The target, a putative nucleotide kinase from Thermotogae: MKFFITGERNVGKSYLVERIKPVVKYRGFETRFDNDLENLYMNFYEGDSLLIGTRERGRLRIVEEGFLFATKLLGSLDIPNDNLLIMDEIGFLEEDSPEFQQAVVSSLRRAKHCLCVLRKGNFSFIDHLKRSMGIGSIELTEANREDVFGRVVREIEKERANLPSPGGDEGI

The starting binder, a nanobody (VHH) of 116 residues: QLQLVESGGGLVQAGGSMRLSCAASGSIPNKIMGWHRQAPGKQRELVAAIVNDVQLSDDSVKGRFTISRDNTKNTVYLQMNSLKVEDTAVYYCARLGPILNEALYWGQGTQVTVSS

In silico complex, binder last:
């Protein structure tokens, strides 16, 4: 099951991801700025962090070697079927990196379950990703985040168990 | 703290080959390891980096140098082929941080001298 989540800044998205992590097995990455908002890091959950962007004259610029290494790591990531691939956040920095875009698509096709956090806005790669996967995004709100949480956890839990379904699917 | 000890440096003729080794005092899986070098009068520069089976090499050594690892020995290698005089430098094993041109920990370095 693949979930594409979007929403306003400072509301809901990190809350959902942080609630899911303790109750599932997961792979993937998160992007985080430093405290001064000058440097952007890609932190792989099972690995190291990489500097992927730095601010130059007020504009965020890609750090090529870090972004290339991050691309190779994502492209080779092992994603067991009982793990959730988390990508938090796909945003505008990746717009000019076709190799990273291909690594994102490849990882989504390899993963049975994913939670992709998409930056809200008008981004051609994000639009392409939704079309190519046939998946719409869910606008995360306070009203729906418990339902989204429950759906994500339930889909992952199906992989860990031959849980009997109500109504007699036992014995398959 | 991870401790790093390089070996395998020395003198080699241009066109020759050499393998550097870096013994780590601890586990290296999931850690970015690498090699930097510093030629006389120059800044220290990234040569190659590796984590697990993923590697990156500087353009100046691509196709000539290969980084590899042996997790059972906690050892990182740099295989250097088709050596040139301009490869003469002190080579440092490193535990790399998020900035690949910087290290969290350095080895003491090993001298590589390429003669014509």
């Amino acid at each position: 099951m693949k979930f594409f989540i979007t929403g306003e800044r400072n509301v809901g998205k990190s809350y959902l991801v942080e609630r899911i992590k303790p109750v599932v097995k997961y792979r993937g990455f998160e992007t985080r700025f430093d405290n001064d908002l000058e440097n952007l890091y890609m932190n792989f959950y099972e690995g190291d962090s990489l500097l992927i962007g730095t601010r130059e004259r007020g504009r965020l610029r890609i750090v090529e070697e870090g972004f290339l290494f991050a691309t190779k790591l994502l492209g080779s990531l092992d994603i067991p079927n009982d793990n959730l691939l988390i990508m938090d956040e796909i945003g505008f920095l990746e717009e000019d990196s076709p190799e990273f875009q291909q690594a994102v698509v490849s990882s989504l096709r390899r993963a049975k379950h994913c939670l992709c956090v998409l930056r809200k806005g008008n981004f051609s790669f994000i639009d392409h990703l939704k079309r190519s996967m046939g998946i719409g995004s869910i606008e995360l709100t306070e009203a729906n985040r418990e339902d989204v949480f429950g759906r994500v956890v339930r889909e992952i839990e199906k992989e860990r168990a031959n849980l009997p379904s109500p109504g007699g699917d036992e014995g398959i | 703290q991870l401790q790093l000890v390089e070996s395998g440096g020395g003198l080699v003729q241009a066109g020759g080959s050499m393998r550097l080794s870096c013994a780590a005092s601890g586990s290296i899986p999931n850690k970015i390891m690498g090699w930097h070098r510093q030629a006389p009068g120059k800044q220290r520069e990234l040569v190659a980096a590796i984590v697990n089976d993923v590697q990156l090499s500087d353009d100046s050594v691509k196709g000539r140098f290969t980084i590899s690892r042996d997790n059972t020995k906690n050892t990182v290698y740099l295989q250097m082929n088709s050596l040139k005089v301009e490869d003469t430098a002190v080579y440092y094993c490193a535990r790399l941080g998020p900035i690949l041109n910087e290290a969290l920990y350095w080895g003491q370095g090993t001298q590589v001298t390429v003669s014509s």

The site on the target has a helical part, bearing Glu65, Leu68, Phe69, Lys72 and Leu73, and a strand part, bearing Tyr41 and the run from Asp48 to Leu51. The nanobody meets this mix of nonpolar and charged side chains with its three binding loops, CDR1, CDR2 and CDR3. Residues are numbered sequentially along each chain, without an antibody numbering scheme.

Every structure and outcome here comes from computation, and none from measurement. Each design is made from the best design so far and compared with it, beginning with the starting binder.

Q: Arg95 in CDR3 forms a salt bridge with the target's Asp48. Is the R95Q variant predicted to bind more tightly than the starting binder?

A: No, far less tightly. The variant cannot be placed reliably on the target, so its contacts are unknown. Glutamine is polar but uncharged, and losing the attraction to Asp48 is a likely cause.

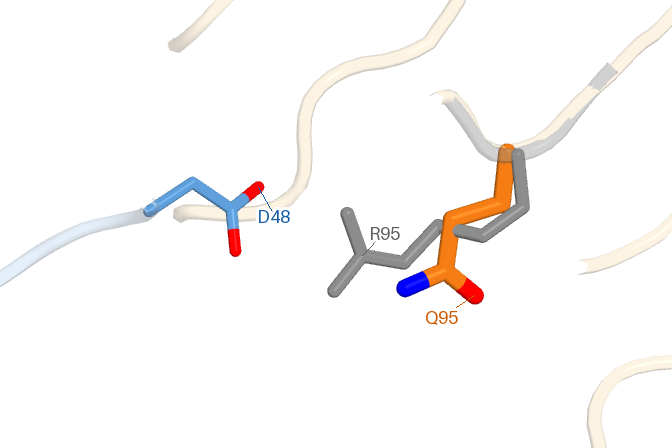
R95Q laid onto the earlier pose near the target's Asp48, with the old side chain gray, the new one orange and the target residue blue. The close-ups each come from a single predicted structure, whose polar contacts are dashed; some don't hold up in repeat predictions, and the text doesn't count them.

Q: Asn101 in CDR3 makes a hydrogen bond to the target's Glu65. Is N101P expected to render the nanobody less effective at binding?

A: Yes, much less effective, and no dependable pose emerges. Proline cannot donate that hydrogen bond, but it also restricts the backbone, so the trouble may lie in the shape of the loop.

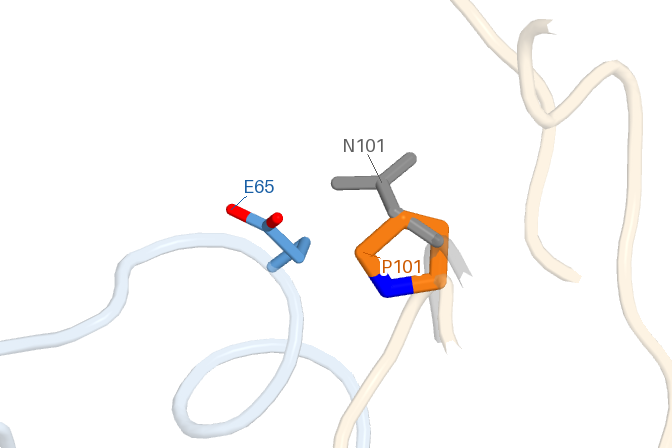
N101P overlaid on the earlier pose, beside the target's Glu65.

Q: Leu100 in CDR3 rests against the target's Leu50, Glu65 and Phe69. Is L100V a gain, a loss or neutral for predicted binding?

A: A large loss, with the binder's position left uncertain. Valine is still nonpolar but shorter, and it probably cannot span the strand and helix as leucine does.

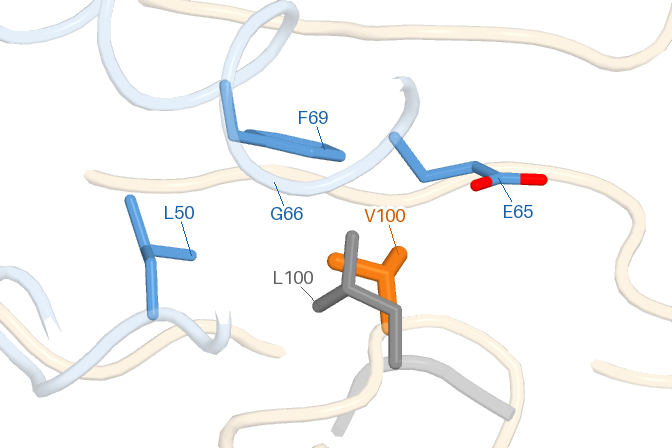
L100V among the target's Leu50, Glu65, Gly66 and Phe69.

Q: Ile32 in CDR1 lies against the target's Asp48, Leu50 and Phe69, and its backbone hydrogen-bonds to Asp48. Does the I32N variant bind more tightly in the model than the best design so far?

A: No, far less tightly. There is no trustworthy complex to inspect, but a polar amide is plausibly a poor partner for Leu50 and Phe69.

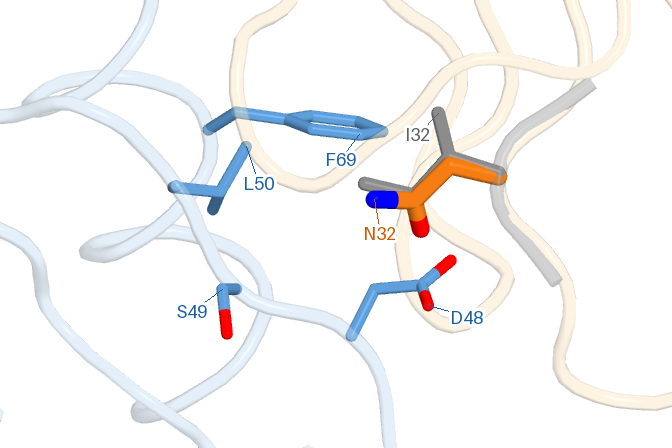
I32N set onto the earlier pose, with the target's Asp48, Ser49, Leu50 and Phe69.

Q: Pro98 in CDR3 touches the target's Tyr41, Ser49 and Leu50 and shares a backbone hydrogen bond with its Leu51, while the binder's Asn101 bonds to the target's Glu65. Do P98L and N101R together make predicted binding less effective?

A: Yes, much less effective, and the variant finds no convincing placement. Losing proline's rigidity could disturb the backbone pairing, although this design alone cannot assign the blame to either swap.

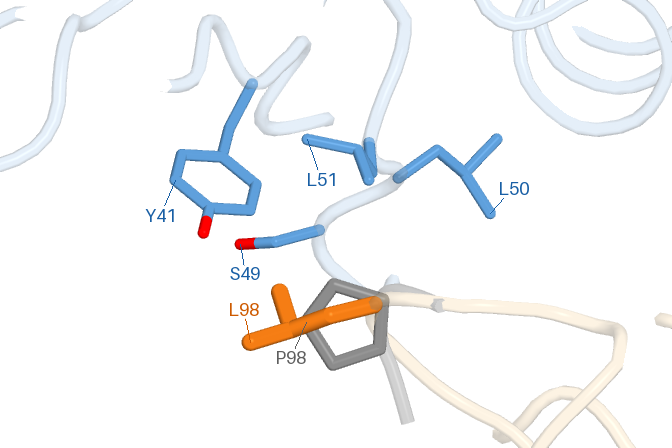
P98L with the target's Tyr41, Ser49, Leu50 and Leu51.

Q: N101S shortens the CDR3 side chain that hydrogen-bonds to the target's Glu65. Should its computed effect on binding be labelled gain, loss or neutral?

A: Gain, and N101S is carried forward. Ser101 only grazes Glu65, and the binder's Leu100 loses contact with the target's Leu50. These contacts do not explain the improvement, though they suggest that asparagine's hydrogen bond is dispensable.

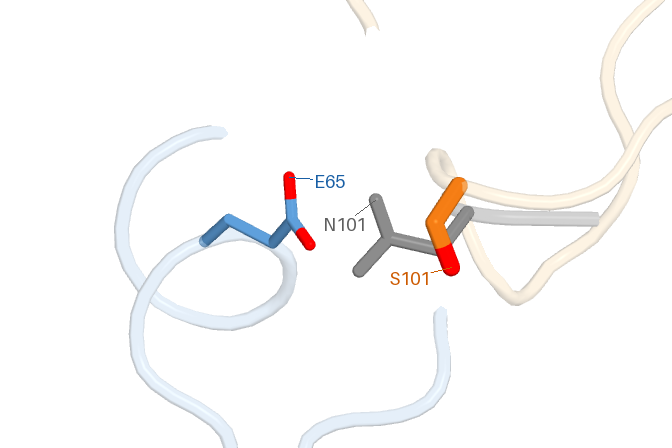
N101S next to the target's Glu65.

Q: Asn30 in CDR1 touches the target's Glu46 and hydrogen-bonds to its backbone, and the binder's Arg95 pairs with the target's Asp48. Is a variant with N30L and R95I predicted to bind more tightly than the Ser101 design?

A: No, far less tightly, with no reliable pose. Both swaps put hydrocarbon where a polar interaction stood. Given R95Q, removing the arginine may be enough to account for this, and the effect of N30L remains unknown.

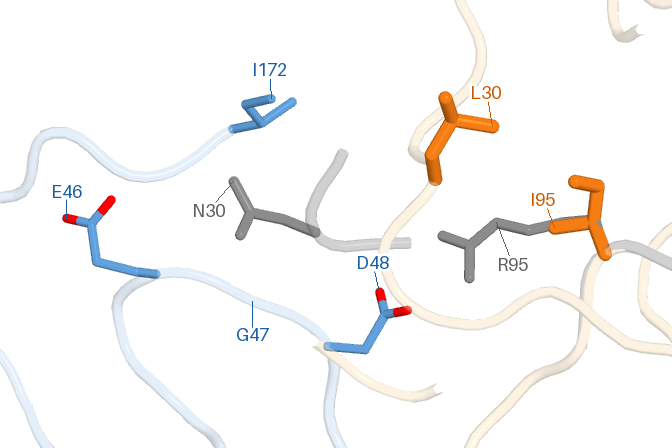
N30L and R95I laid onto the earlier pose, with the target's Glu46, Gly47, Asp48 and Ile172.

Q: The binder's Ile32 contacts the target's Asp48, Leu50 and Phe69, and the binder's Leu100 now contacts the target's Glu65 and Phe69. Are I32L and L100Y together expected to render binding less effective?

A: Yes, much less effective. The modelled arrangement is too uncertain to give contacts. A change in branching and a bulky ring may spoil the fit around Phe69, but neither swap is tested alone.

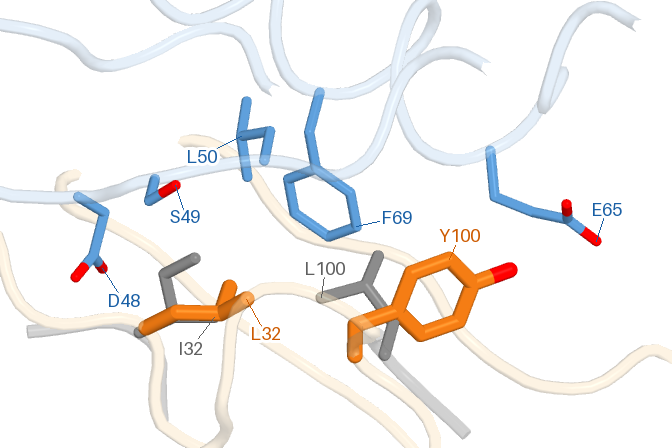
I32L and L100Y with the target's Asp48, Ser49, Leu50, Glu65 and Phe69.

Q: P98V replaces the CDR3 proline that sits on the target's Tyr41, Ser49 and Leu50 and pairs with the backbone of its Leu51. Is this a predicted gain, loss or neutral change in binding?

A: A large loss, again without a credible pose. Valine is nonpolar and of similar size, which suggests that the proline ring itself matters, perhaps by shaping the loop to pair with the strand.

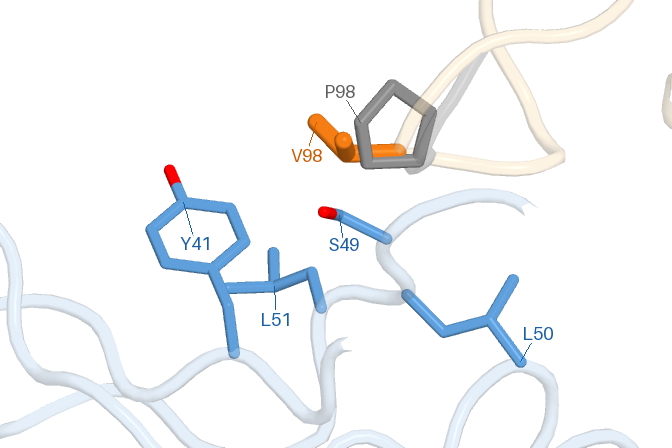
P98V beside the target's Tyr41, Ser49, Leu50 and Leu51.

Q: The binder's Ser101 makes only faint contact with the target's Glu65. Is the S101V variant modelled to bind more tightly than the best design so far?

A: No, less tightly. Val101 also just brushes Glu65, and the drop comes even though the binder's Leu100 regains the target's Leu50. A branched, nonpolar side chain probably makes a poorer neighbour for a carboxylate than serine does.

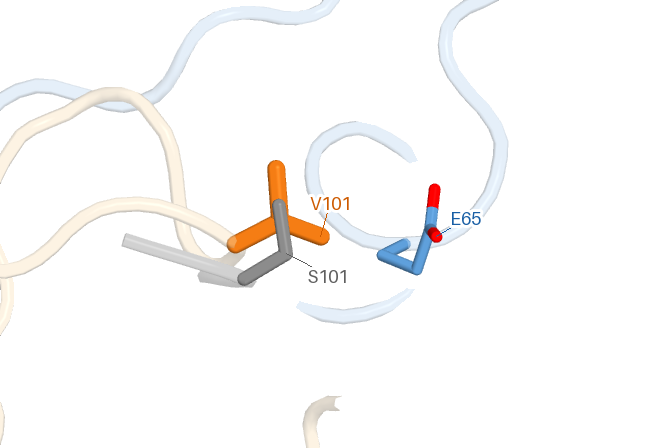
S101V near the target's Glu65.

Q: Leu56 in CDR2 leans on the target's Leu68 and Phe69. Does L56I render the nanobody less effective at binding in the prediction?

A: No; about equally effective, so Leu56 stays. Ile56 keeps both contacts and adds the target's Glu65 and Lys72, while the binder's Leu100 again reaches the target's Leu50. Either isomer seems to cover this part of the helix adequately, and extra contacts need not mean a better design.

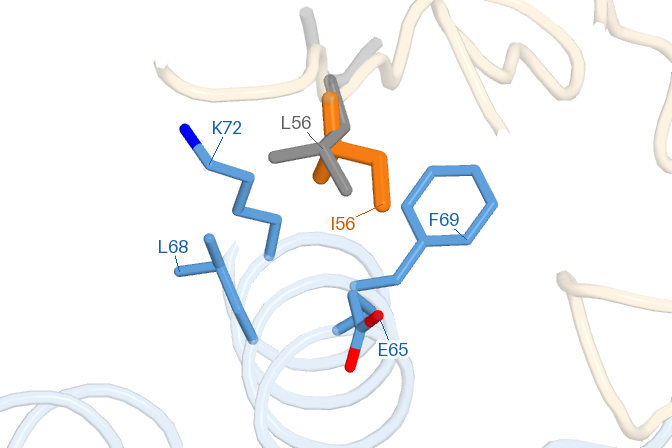
L56I with the target's Glu65, Leu68, Phe69 and Lys72.

Q: The binder's Asn30 touches the target's Glu46 and bonds to its backbone, while Ala49 in CDR2 scarcely reaches the target's Phe69. For computed binding, is the pair N30R and A49V a gain, a loss or neutral?

A: A large loss, and the complex cannot be modelled with confidence. Arginine may forfeit the backbone bond, or valine may crowd Phe69, but the two effects cannot be separated here.

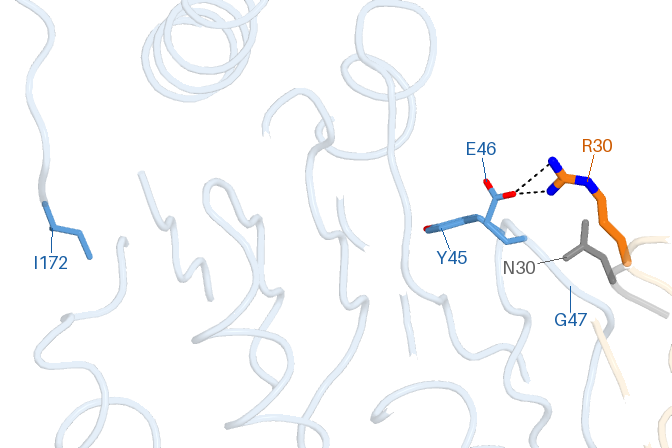
N30R with the target's Tyr45, Glu46, Gly47 and Ile172.

Q: S101R replaces the CDR3 serine that grazes the target's Glu65. Is this variant expected to bind more tightly than the best design so far?

A: Yes, more tightly, and S101R is carried forward. Arg101 lies against Glu65 and forms a salt bridge with it, and the binder's Leu100 recovers the target's Leu50. The charge pair is the likelier cause, since that Leu50 contact also returns with S101V and L56I, and neither improves the design. The earlier loss with P98L and N101R now points toward P98L.

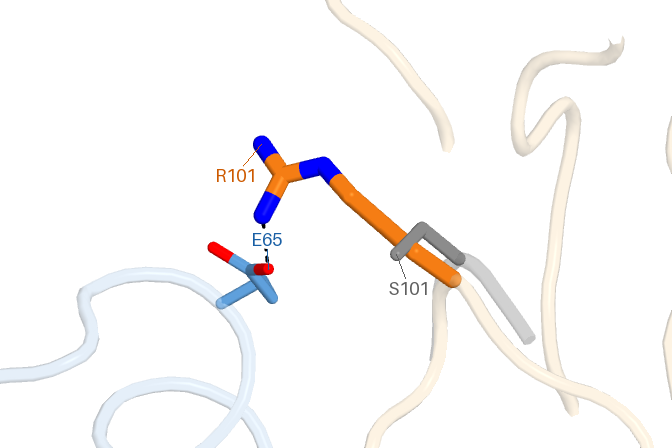
S101R beside the target's Glu65.

Q: In the Arg101 design, the binder's Ala49 sits against the target's Phe69. Is A49I predicted to make binding less effective?

A: Yes, less effective, so alanine stays. Ile49 still touches Phe69, but the binder's Ile32 no longer does. The larger side chain appears to compete with its neighbour for the same ring.

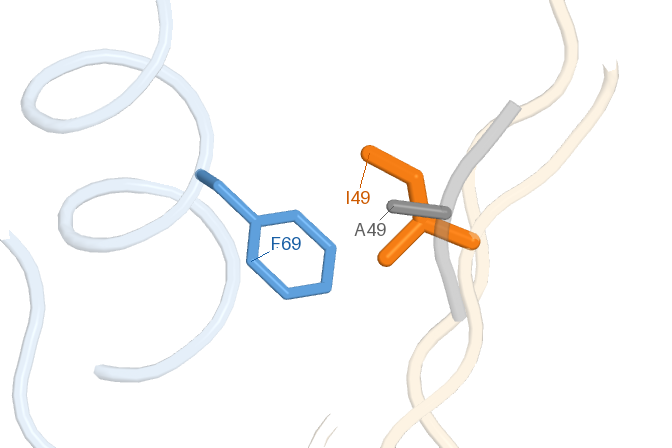
A49I next to the target's Phe69.

Q: In CDR2, Val51 contacts the target's Phe69 and Leu73, and Gln55 skims the target's Phe69 and Lys72. Are V51K and Q55T together a gain, a loss or neutral for predicted binding?

A: A large gain, and both swaps are kept. Lys51 retains Phe69 and Leu73 and also reaches the target's Asp48, forming a salt bridge, while Thr55 skims the same residues as before. The binder's framework residue Leu46 now meets the target's Glu65. In CDR1, Asn30 stops resting on the target's Glu46, and Ile32 loses both its packing and its backbone bond with Asp48.

Lysine plausibly suits this spot because its hydrocarbon stem covers nonpolar surface while its charged tip reaches the acid. The swaps come together, however, so neither can be given the credit alone.

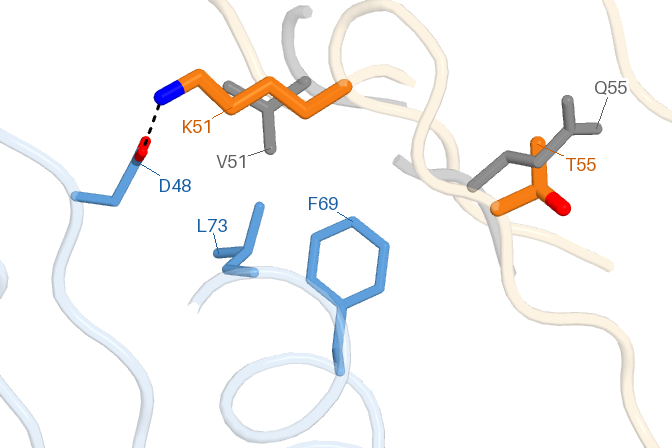
V51K and Q55T with the target's Asp48, Phe69 and Leu73.

This last design is the best of the series. It differs from the start by V51K, Q55T and N101R, has a confidently modelled interface, and is predicted to bind far better than the starting binder.

Its sequence: QLQLVESGGGLVQAGGSMRLSCAASGSIPNKIMGWHRQAPGKQRELVAAIKNDVTLSDDSVKGRFTISRDNTKNTVYLQMNSLKVEDTAVYYCARLGPILREALYWGQGTQVTVSS

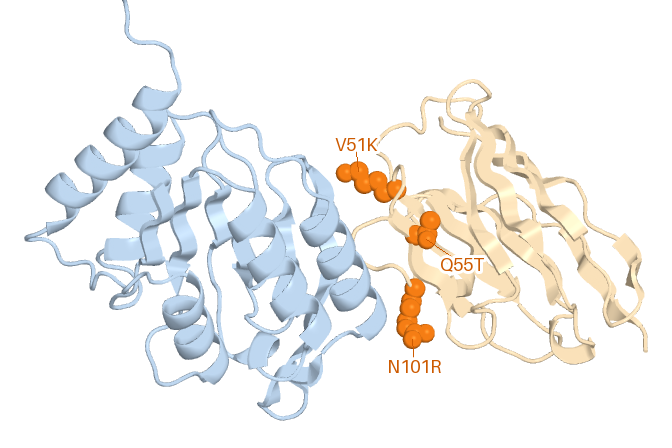
The whole final complex, with the target pale blue, the binder pale orange and the side chains that differ from the start as orange spheres.

The predictions favor a binder that surrounds the target's Phe69, Leu50 and Leu73 with closely fitted nonpolar side chains. The binder's Ile32, Ala49, Val54, Leu56 and Leu100 supply them. Position 49 does best small and position 100 with leucine's reach, while position 56 accepts leucine or isoleucine. Along the strand, the favored arrangement has the binder's Pro98 pairing with the backbone of the target's Leu51, and the binder's Ile99 resting on that same residue.

They also favor long, positive side chains facing the target's acids: Arg101 toward Glu65, and Lys51, tested only alongside Thr55, toward Asp48. The binder's Arg95 is not among the final contacts, but both earlier designs that replace it fare far worse, so keeping it is the cautious choice. The predictions argue against asparagine at binder position 32, added bulk at 49, losing the proline at 98, a shorter side chain at 100, and proline or valine at 101.